Biochemist: A tryptophan on a strand sits among helices at this site on a DUF2288 domain-containing protein from Pseudomonadota.

The target is: MADSPEQLRARLEAETGPISWSELERHFARGVVIHVARELDLVEVAARMVEDDKDTMTSWLDTGQVNPATDEQARDWQDRSARFRAVVAAPWVVVQEQ

The starting nanobody is: QVQLQESGGGLVQSGGSLRLSCAASRNIFLYLEMGWYRQAPGNQRELVASISFYERTDYVDSVKGRFTISRDIAENTVYLQMNSLNPEDTAVYYCKGEEYTRGRTYDYWGKGTQVTVSS

Folding the sequences together gives this model.
Amino acid sequence: MADSPEQLRARLEAETGPISWSELERHFARGVVIHVARELDLVEVAARMVEDDKDTMTSWLDTGQVNPATDEQARDWQDRSARFRAVVAAPWVVVQEQ
Amino acid sequence: QVQLQESGGGLVQSGGSLRLSCAASRNIFLYLEMGWYRQAPGNQRELVASISFYERTDYVDSVKGRFTISRDIAENTVYLQMNSLNPEDTAVYYCKGEEYTRGRTYDYWGKGTQVTVSS
Repeated sequence: MADSPEQLRARLEAETGPISWSELERHFARGVVIHVARELDLVEVAARMVEDDKDTMTSWLDTGQVNPATDEQARDWQDRSARFRAVVAAPWVVVQEQ
Repeated sequence: QVQLQESGGGLVQSGGSLRLSCAASRNIFLYLEMGWYRQAPGNQRELVASISFYERTDYVDSVKGRFTISRDIAENTVYLQMNSLNPEDTAVYYCKGEEYTRGRTYDYWGKGTQVTVSS
């Protein structure tokens, strides 16, 4: 079963929600947190991941707009008690700082 | 220096099982596709199984139902579970990571691990 692009986006948007660093930390410890830069559309990134779109993902990795969360980022987020919008594109937890 | 390191090969009787491991030095999300290849003496290296960053898997027909590729993201490790082995599976098995950087693919290969299946 495959969603249309519109159906997929709507489902991901409906599943997007807030998460604090304190809740996100356990996912970071498992290595599954993917950070999305503020200029990108979080839901669009999650949709491209669900569609296994390697070309688009490569472009975002190259520019640093999407990255697996680093220890340096995690320390910064902890220091600032950062808050995020998040959506799951299993196994990944995709987050964008608010 | 070593990006990918295989382990788990060995000698096993026909019908037996082995589990190969491939430890990566970086988060495996950065390898947008990873896979196992094998090469028997006198043959070309061939794809056995692959797994994408979103865990889409593919297998060569001769191993479907017998081999399973999987990964442990926290350990940066990709596995190949090989069941119901037969002598035709005898080969050196290589782990490959396809990292995409600046619009091109870079291939990283492990050194290989020997799998020998006796009759």

Structural biologist: All structures and binding effects here are computed predictions, not measurements. Numbering is sequential along each chain, with no antibody scheme. Mutations are always in the nanobody, and each mutant is compared with the parent sequence, the best design so far.

Biochemist: What do L32F in CDR1 and G103D in CDR3 do?

Structural biologist: The mutant ranks worse, with no reliable pose. L32 rests on target T58 and L61, and G103's backbone hydrogen-bonds to target D62. Phenylalanine may crowd the helix, while aspartate may repel D62.

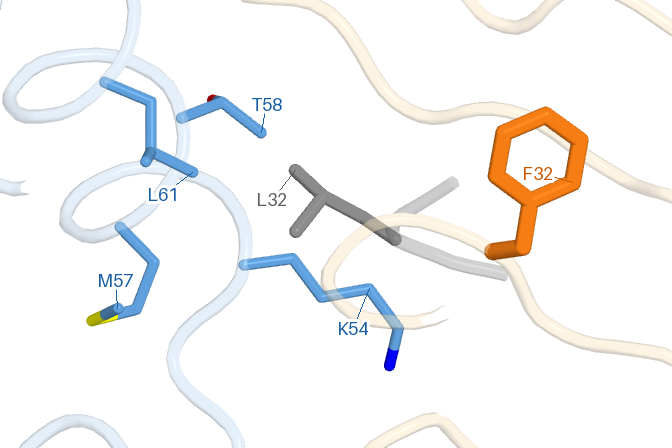
L32F near target K54, M57, T58 and L61, with the old side chain gray, the new orange and the target blue. In every panel, a dashed line is a polar contact in that particular model; some don't hold up in repeat predictions, and the text doesn't count them.

Biochemist: And N27V in CDR1 with S52N in CDR2?

Structural biologist: Predicted binding is greatly reduced. In the parent sequence, N27 touches target P68 and S52 hydrogen-bonds to target D52. The mutant cannot be placed confidently, so the cause is unclear.

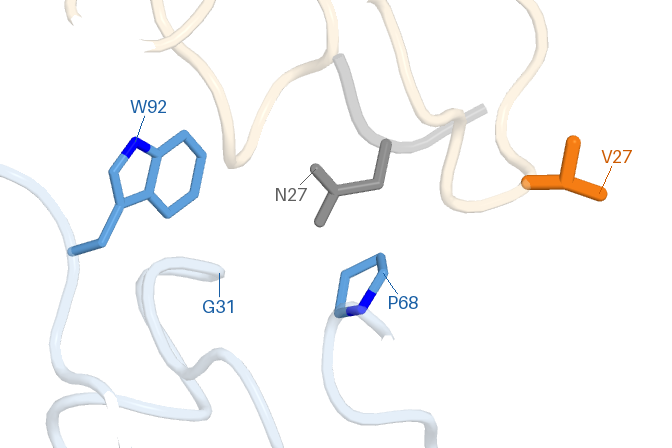
N27V overlaid on the parent pose, near target G31, P68 and W92.

Biochemist: How about E33W in CDR1 with R56N in CDR2?

Structural biologist: That pair underperforms in silico, and its pose is uncertain. E33 forms a salt bridge with target K54, and R56 lies against target D52, so removing both complementary charges probably hurts.

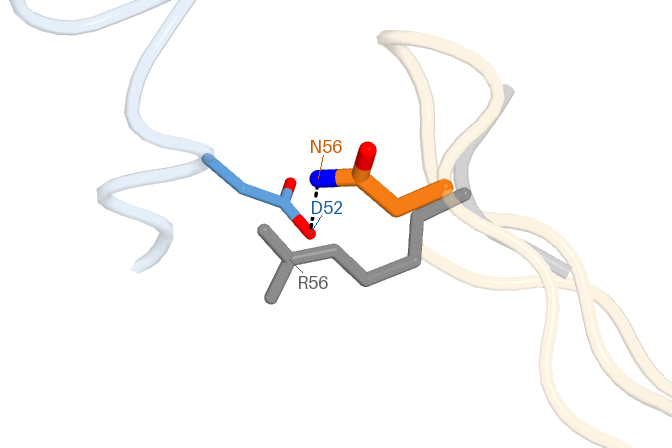
R56N beside target D52.

Biochemist: What if E33W comes with G103N?

Structural biologist: It ranks far worse, without a dependable pose. Tryptophan cannot replace the salt bridge to target K54, and asparagine might disturb the glycine backbone's bond to target D62.

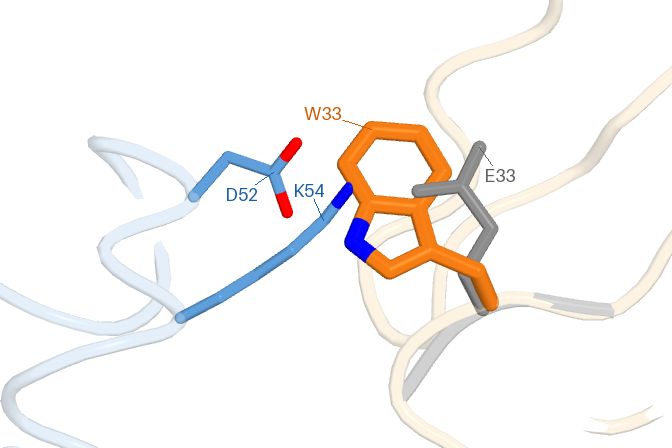
E33W overlaid on the parent pose, near target D52 and K54.

Biochemist: What about L30I and L32R in CDR1?

Structural biologist: This is a much poorer predicted binder, with no settled placement. L30 contacts target P68, and L32 covers target T58 and L61. That largely nonpolar patch may accommodate arginine's charge badly.

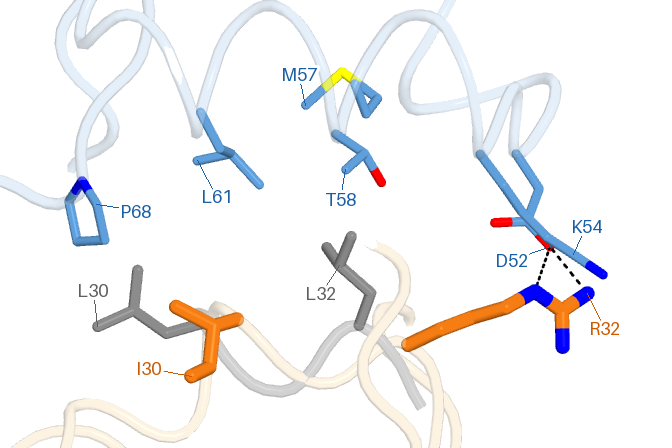
L32R and L30I near target D52, K54, M57, T58, L61 and P68.

Biochemist: And F29I, Y54S and E99W, one in each CDR?

Structural biologist: Predicted binding is improved, making this the parent sequence. F29 nestles among target I34, M49, M57, L61, P68 and W92, whereas I29 has no persistent contact here. Y54's packing against target M49, V50, A89 and A90 gives way to a hydrogen bond from S54 to target D52. W99 grazes target D62, where E99 has no stable partner. Contacts from A74 to target R30 and G103 to target D62 disappear. The new hydroxyl-to-carboxylate bond may offset the lost packing, but no single mutation can be credited.

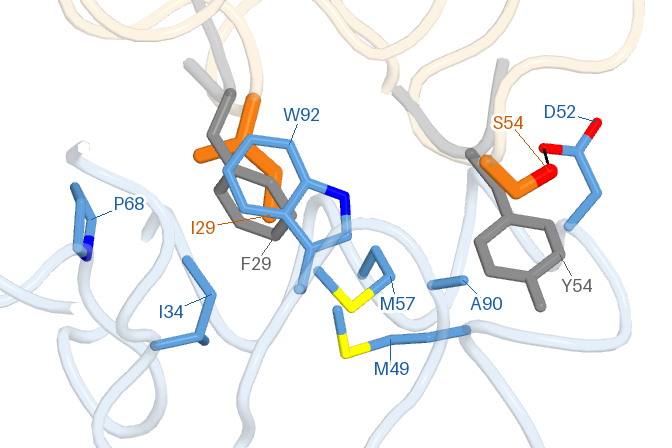
F29I and Y54S near target I34, M49, D52, M57, P68, A90 and W92.

Biochemist: How does N27W fare with Y100N in CDR3?

Structural biologist: It ranks far worse, and its position is unresolved. N27 now lacks a steady contact, but Y100 lies against target K54 and T58, its backbone hydrogen-bonding to T58. Added bulk or the lost ring could be responsible.

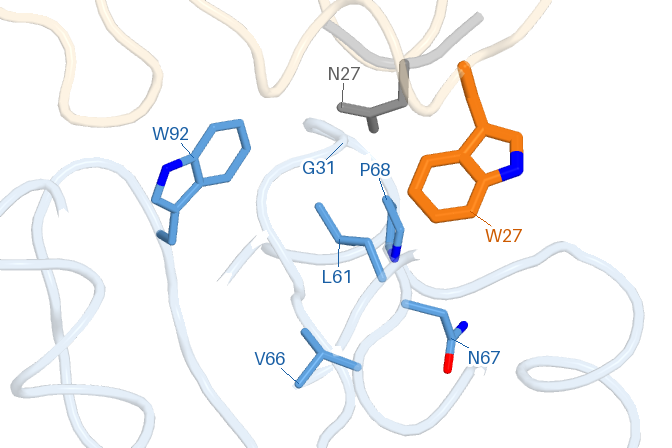
N27W near target G31, L61, V66, N67, P68 and W92.

Biochemist: And S52H with Y100Q?

Structural biologist: They are expected to hurt badly, and no trustworthy pose emerges. Histidine may not fit where serine bonds to target D52, and glutamine removes the ring lying on target K54 and T58.

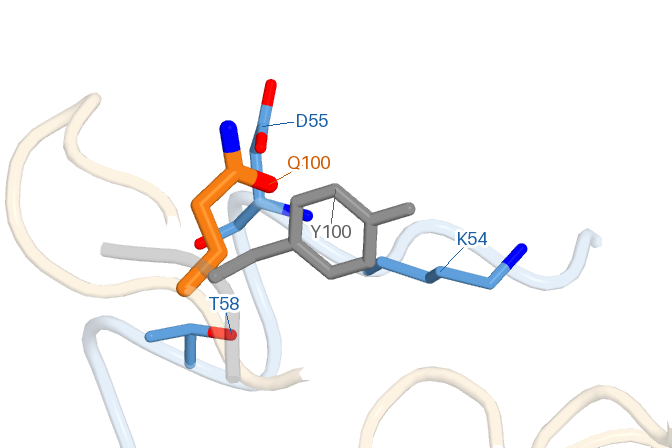
Y100Q overlaid on the parent pose, near target K54, D55 and T58.

Biochemist: What comes of L30Y, S52N and R102S?

Structural biologist: The mutant ranks worse. L30 now touches target L61, whereas Y30 meets P68. N52 keeps the hydrogen bond to target D52, and S102 brushes target D62, while R102 has no lasting contact. A74 regains target R30, but F53 loses target K54 and R56 stops packing against target D52. Perhaps the larger asparagine shifts CDR2.

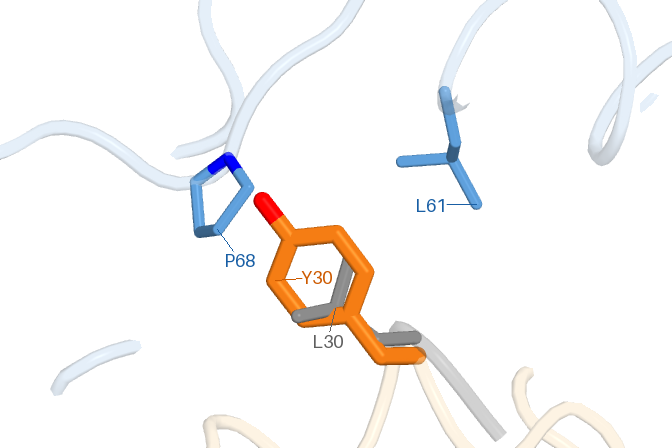
L30Y beside target L61 and P68.

Biochemist: What about Y31F in CDR1 with G103R?

Structural biologist: It outperforms in silico and becomes the parent sequence. Neither position contacts the target steadily, before or after, although S54 gains packing against target D52. Arginine might suit this acidic target, but the contacts explain little.

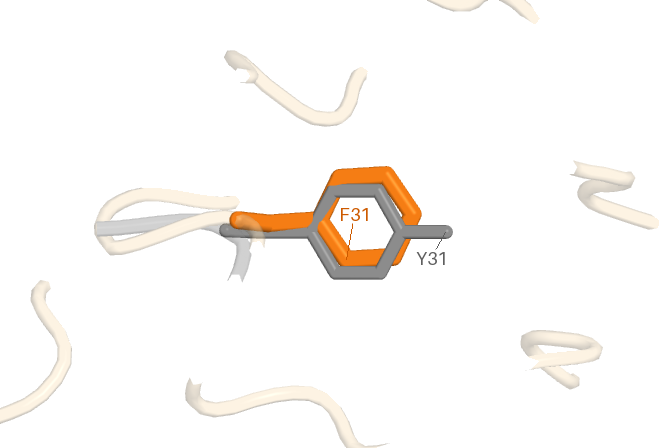
Y31F, with no target residue close enough to draw.

Biochemist: And R56K with Y100L?

Structural biologist: Predicted binding is reduced. Like arginine, K56 hydrogen-bonds to target V50's backbone and leans on D52. L100 keeps target T58 but loses tyrosine's contact with K54, a possible cause that this pair cannot isolate.

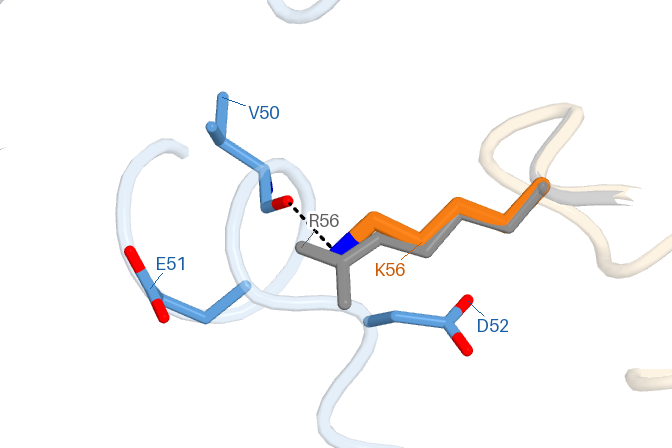
R56K near target V50, E51 and D52.

Biochemist: What do F53G and E55K in CDR2 do?

Structural biologist: They give a much poorer predicted binder with no clear pose. F53 sits among target M49, D52, K54 and M57, its backbone hydrogen-bonding to target W92, while E55 touches target P91. Glycine probably leaves the ring's space empty, and the charge reversal may also contribute.

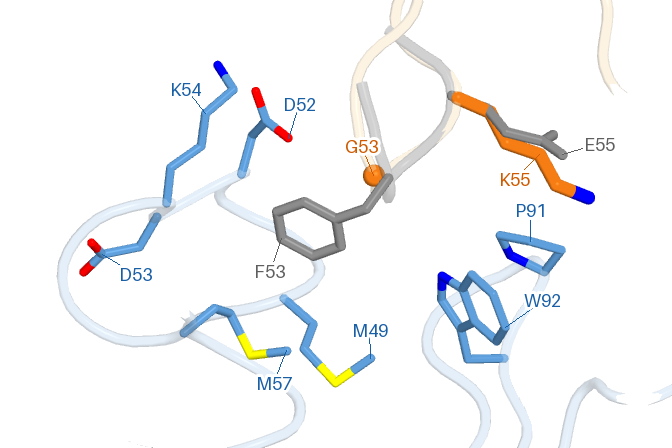
F53G and E55K overlaid on the parent pose, near target M49, D52, K54, M57, P91 and W92.

Biochemist: How about E98G with Y100N in CDR3?

Structural biologist: This ranks far better and is the new parent sequence. Neither E98 nor G98 holds a target contact, and N100 gives up tyrosine's packing on target K54 and T58. However, W99 now rests against target K54 and hydrogen-bonds to target D55. Smaller neighbours may let the tryptophan settle there. Y100N also occurs in the poorly ranked N27W mutant, so its context seems to matter.

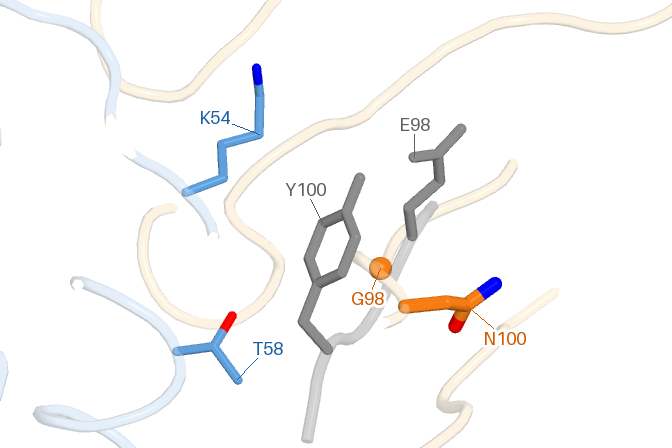
Y100N and E98G with target K54 and T58.

Biochemist: And F53I with S54A?

Structural biologist: Predicted binding falls sharply. I53 packs against target M49 and W92 but no longer reaches K54 or M57. A54 touches target V50 and lacks serine's hydroxyl. Both new residues bond to target D52 through their backbones, and R56 trades packing for a salt bridge there. L32 loses target K54, and W99 its bond to target D55. The new contacts apparently cannot make up for these losses.

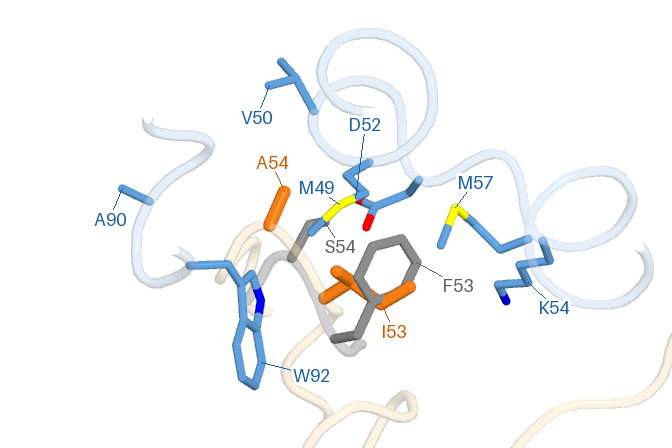
F53I and S54A near target M49, V50, D52, K54, M57, A90 and W92.

Biochemist: What happens with S52K and E55S?

Structural biologist: The mutant underperforms heavily in silico. K52 touches target D52 without serine's hydrogen bond, and S55 only skims target P91, where glutamate packs. F53 loses target K54. S54 and R56 exchange their packing on target D52 for a backbone bond and a salt bridge, respectively. Close fit seems to matter more here than added positive charge.

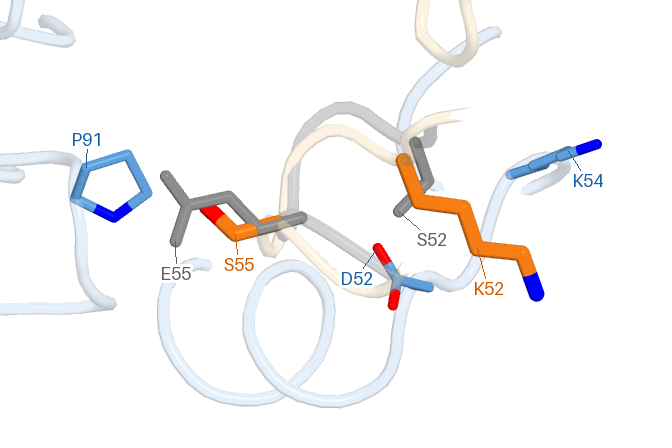
S52K and E55S near target D52, K54 and P91.

Biochemist: And S52G, F53V and R104H?

Structural biologist: They rank far worse, leaving the pose in doubt. Glycine removes the hydroxyl that bonds to target D52, and valine probably underfills the space by target M49 and M57. In CDR3, mostly neutral histidine is unlikely to keep R104's salt bridge with target D62.

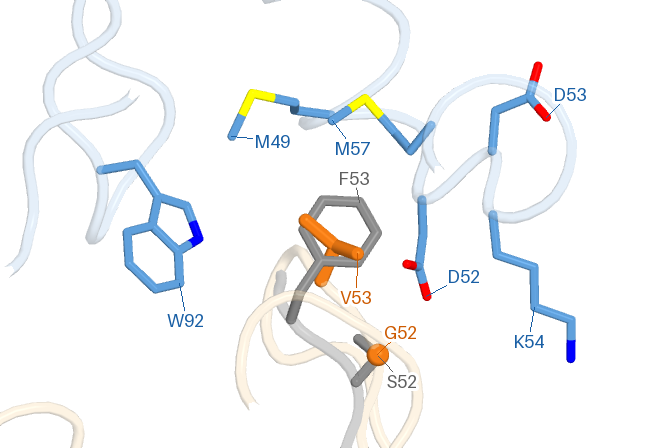
F53V and S52G near target M49, D52, D53, K54, M57 and W92.

Biochemist: Which design is best overall?

Structural biologist: The one carrying F29I, Y31F, Y54S, E98G, E99W, Y100N and G103R. It ranks far better than the start, with a confidently predicted interface.

Its sequence is: QVQLQESGGGLVQSGGSLRLSCAASRNIILFLEMGWYRQAPGNQRELVASISFSERTDYVDSVKGRFTISRDIAENTVYLQMNSLNPEDTAVYYCKGGWNTRRRTYDYWGKGTQVTVSS

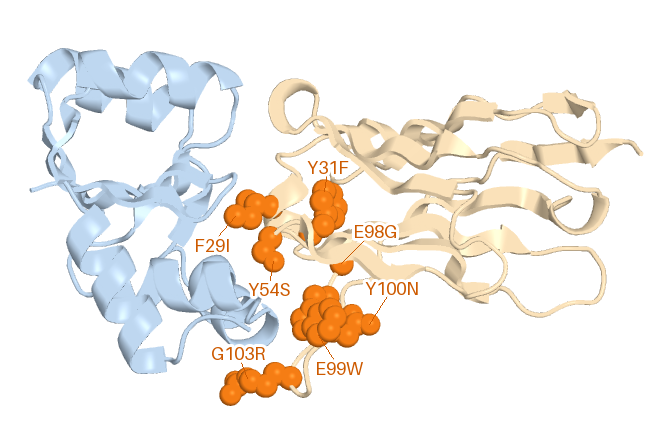
The final complex, with the target pale blue, the nanobody pale orange and mutated side chains as orange spheres.

Biochemist: So what does this target want from a binder?

Structural biologist: The predictions favor small hydroxyl side chains, S52 and S54, bonding to target D52, with R56 alongside and aromatic F53 against target M49 and M57. They favor nonpolar I29 and framework I73 against target W92, and L32 against target T58 and L61. Acidic E33 pairs with target K54, basic R104 with target D62, and W99, flanked by small residues, reaches target K54 and D55.

Because the mutations come in groups, individual preferences remain inferences. Still, the predictions disfavor combinations that replace S52, shrink F53, swap E33's charge for tryptophan, or put a ring or positive charge in place of L32.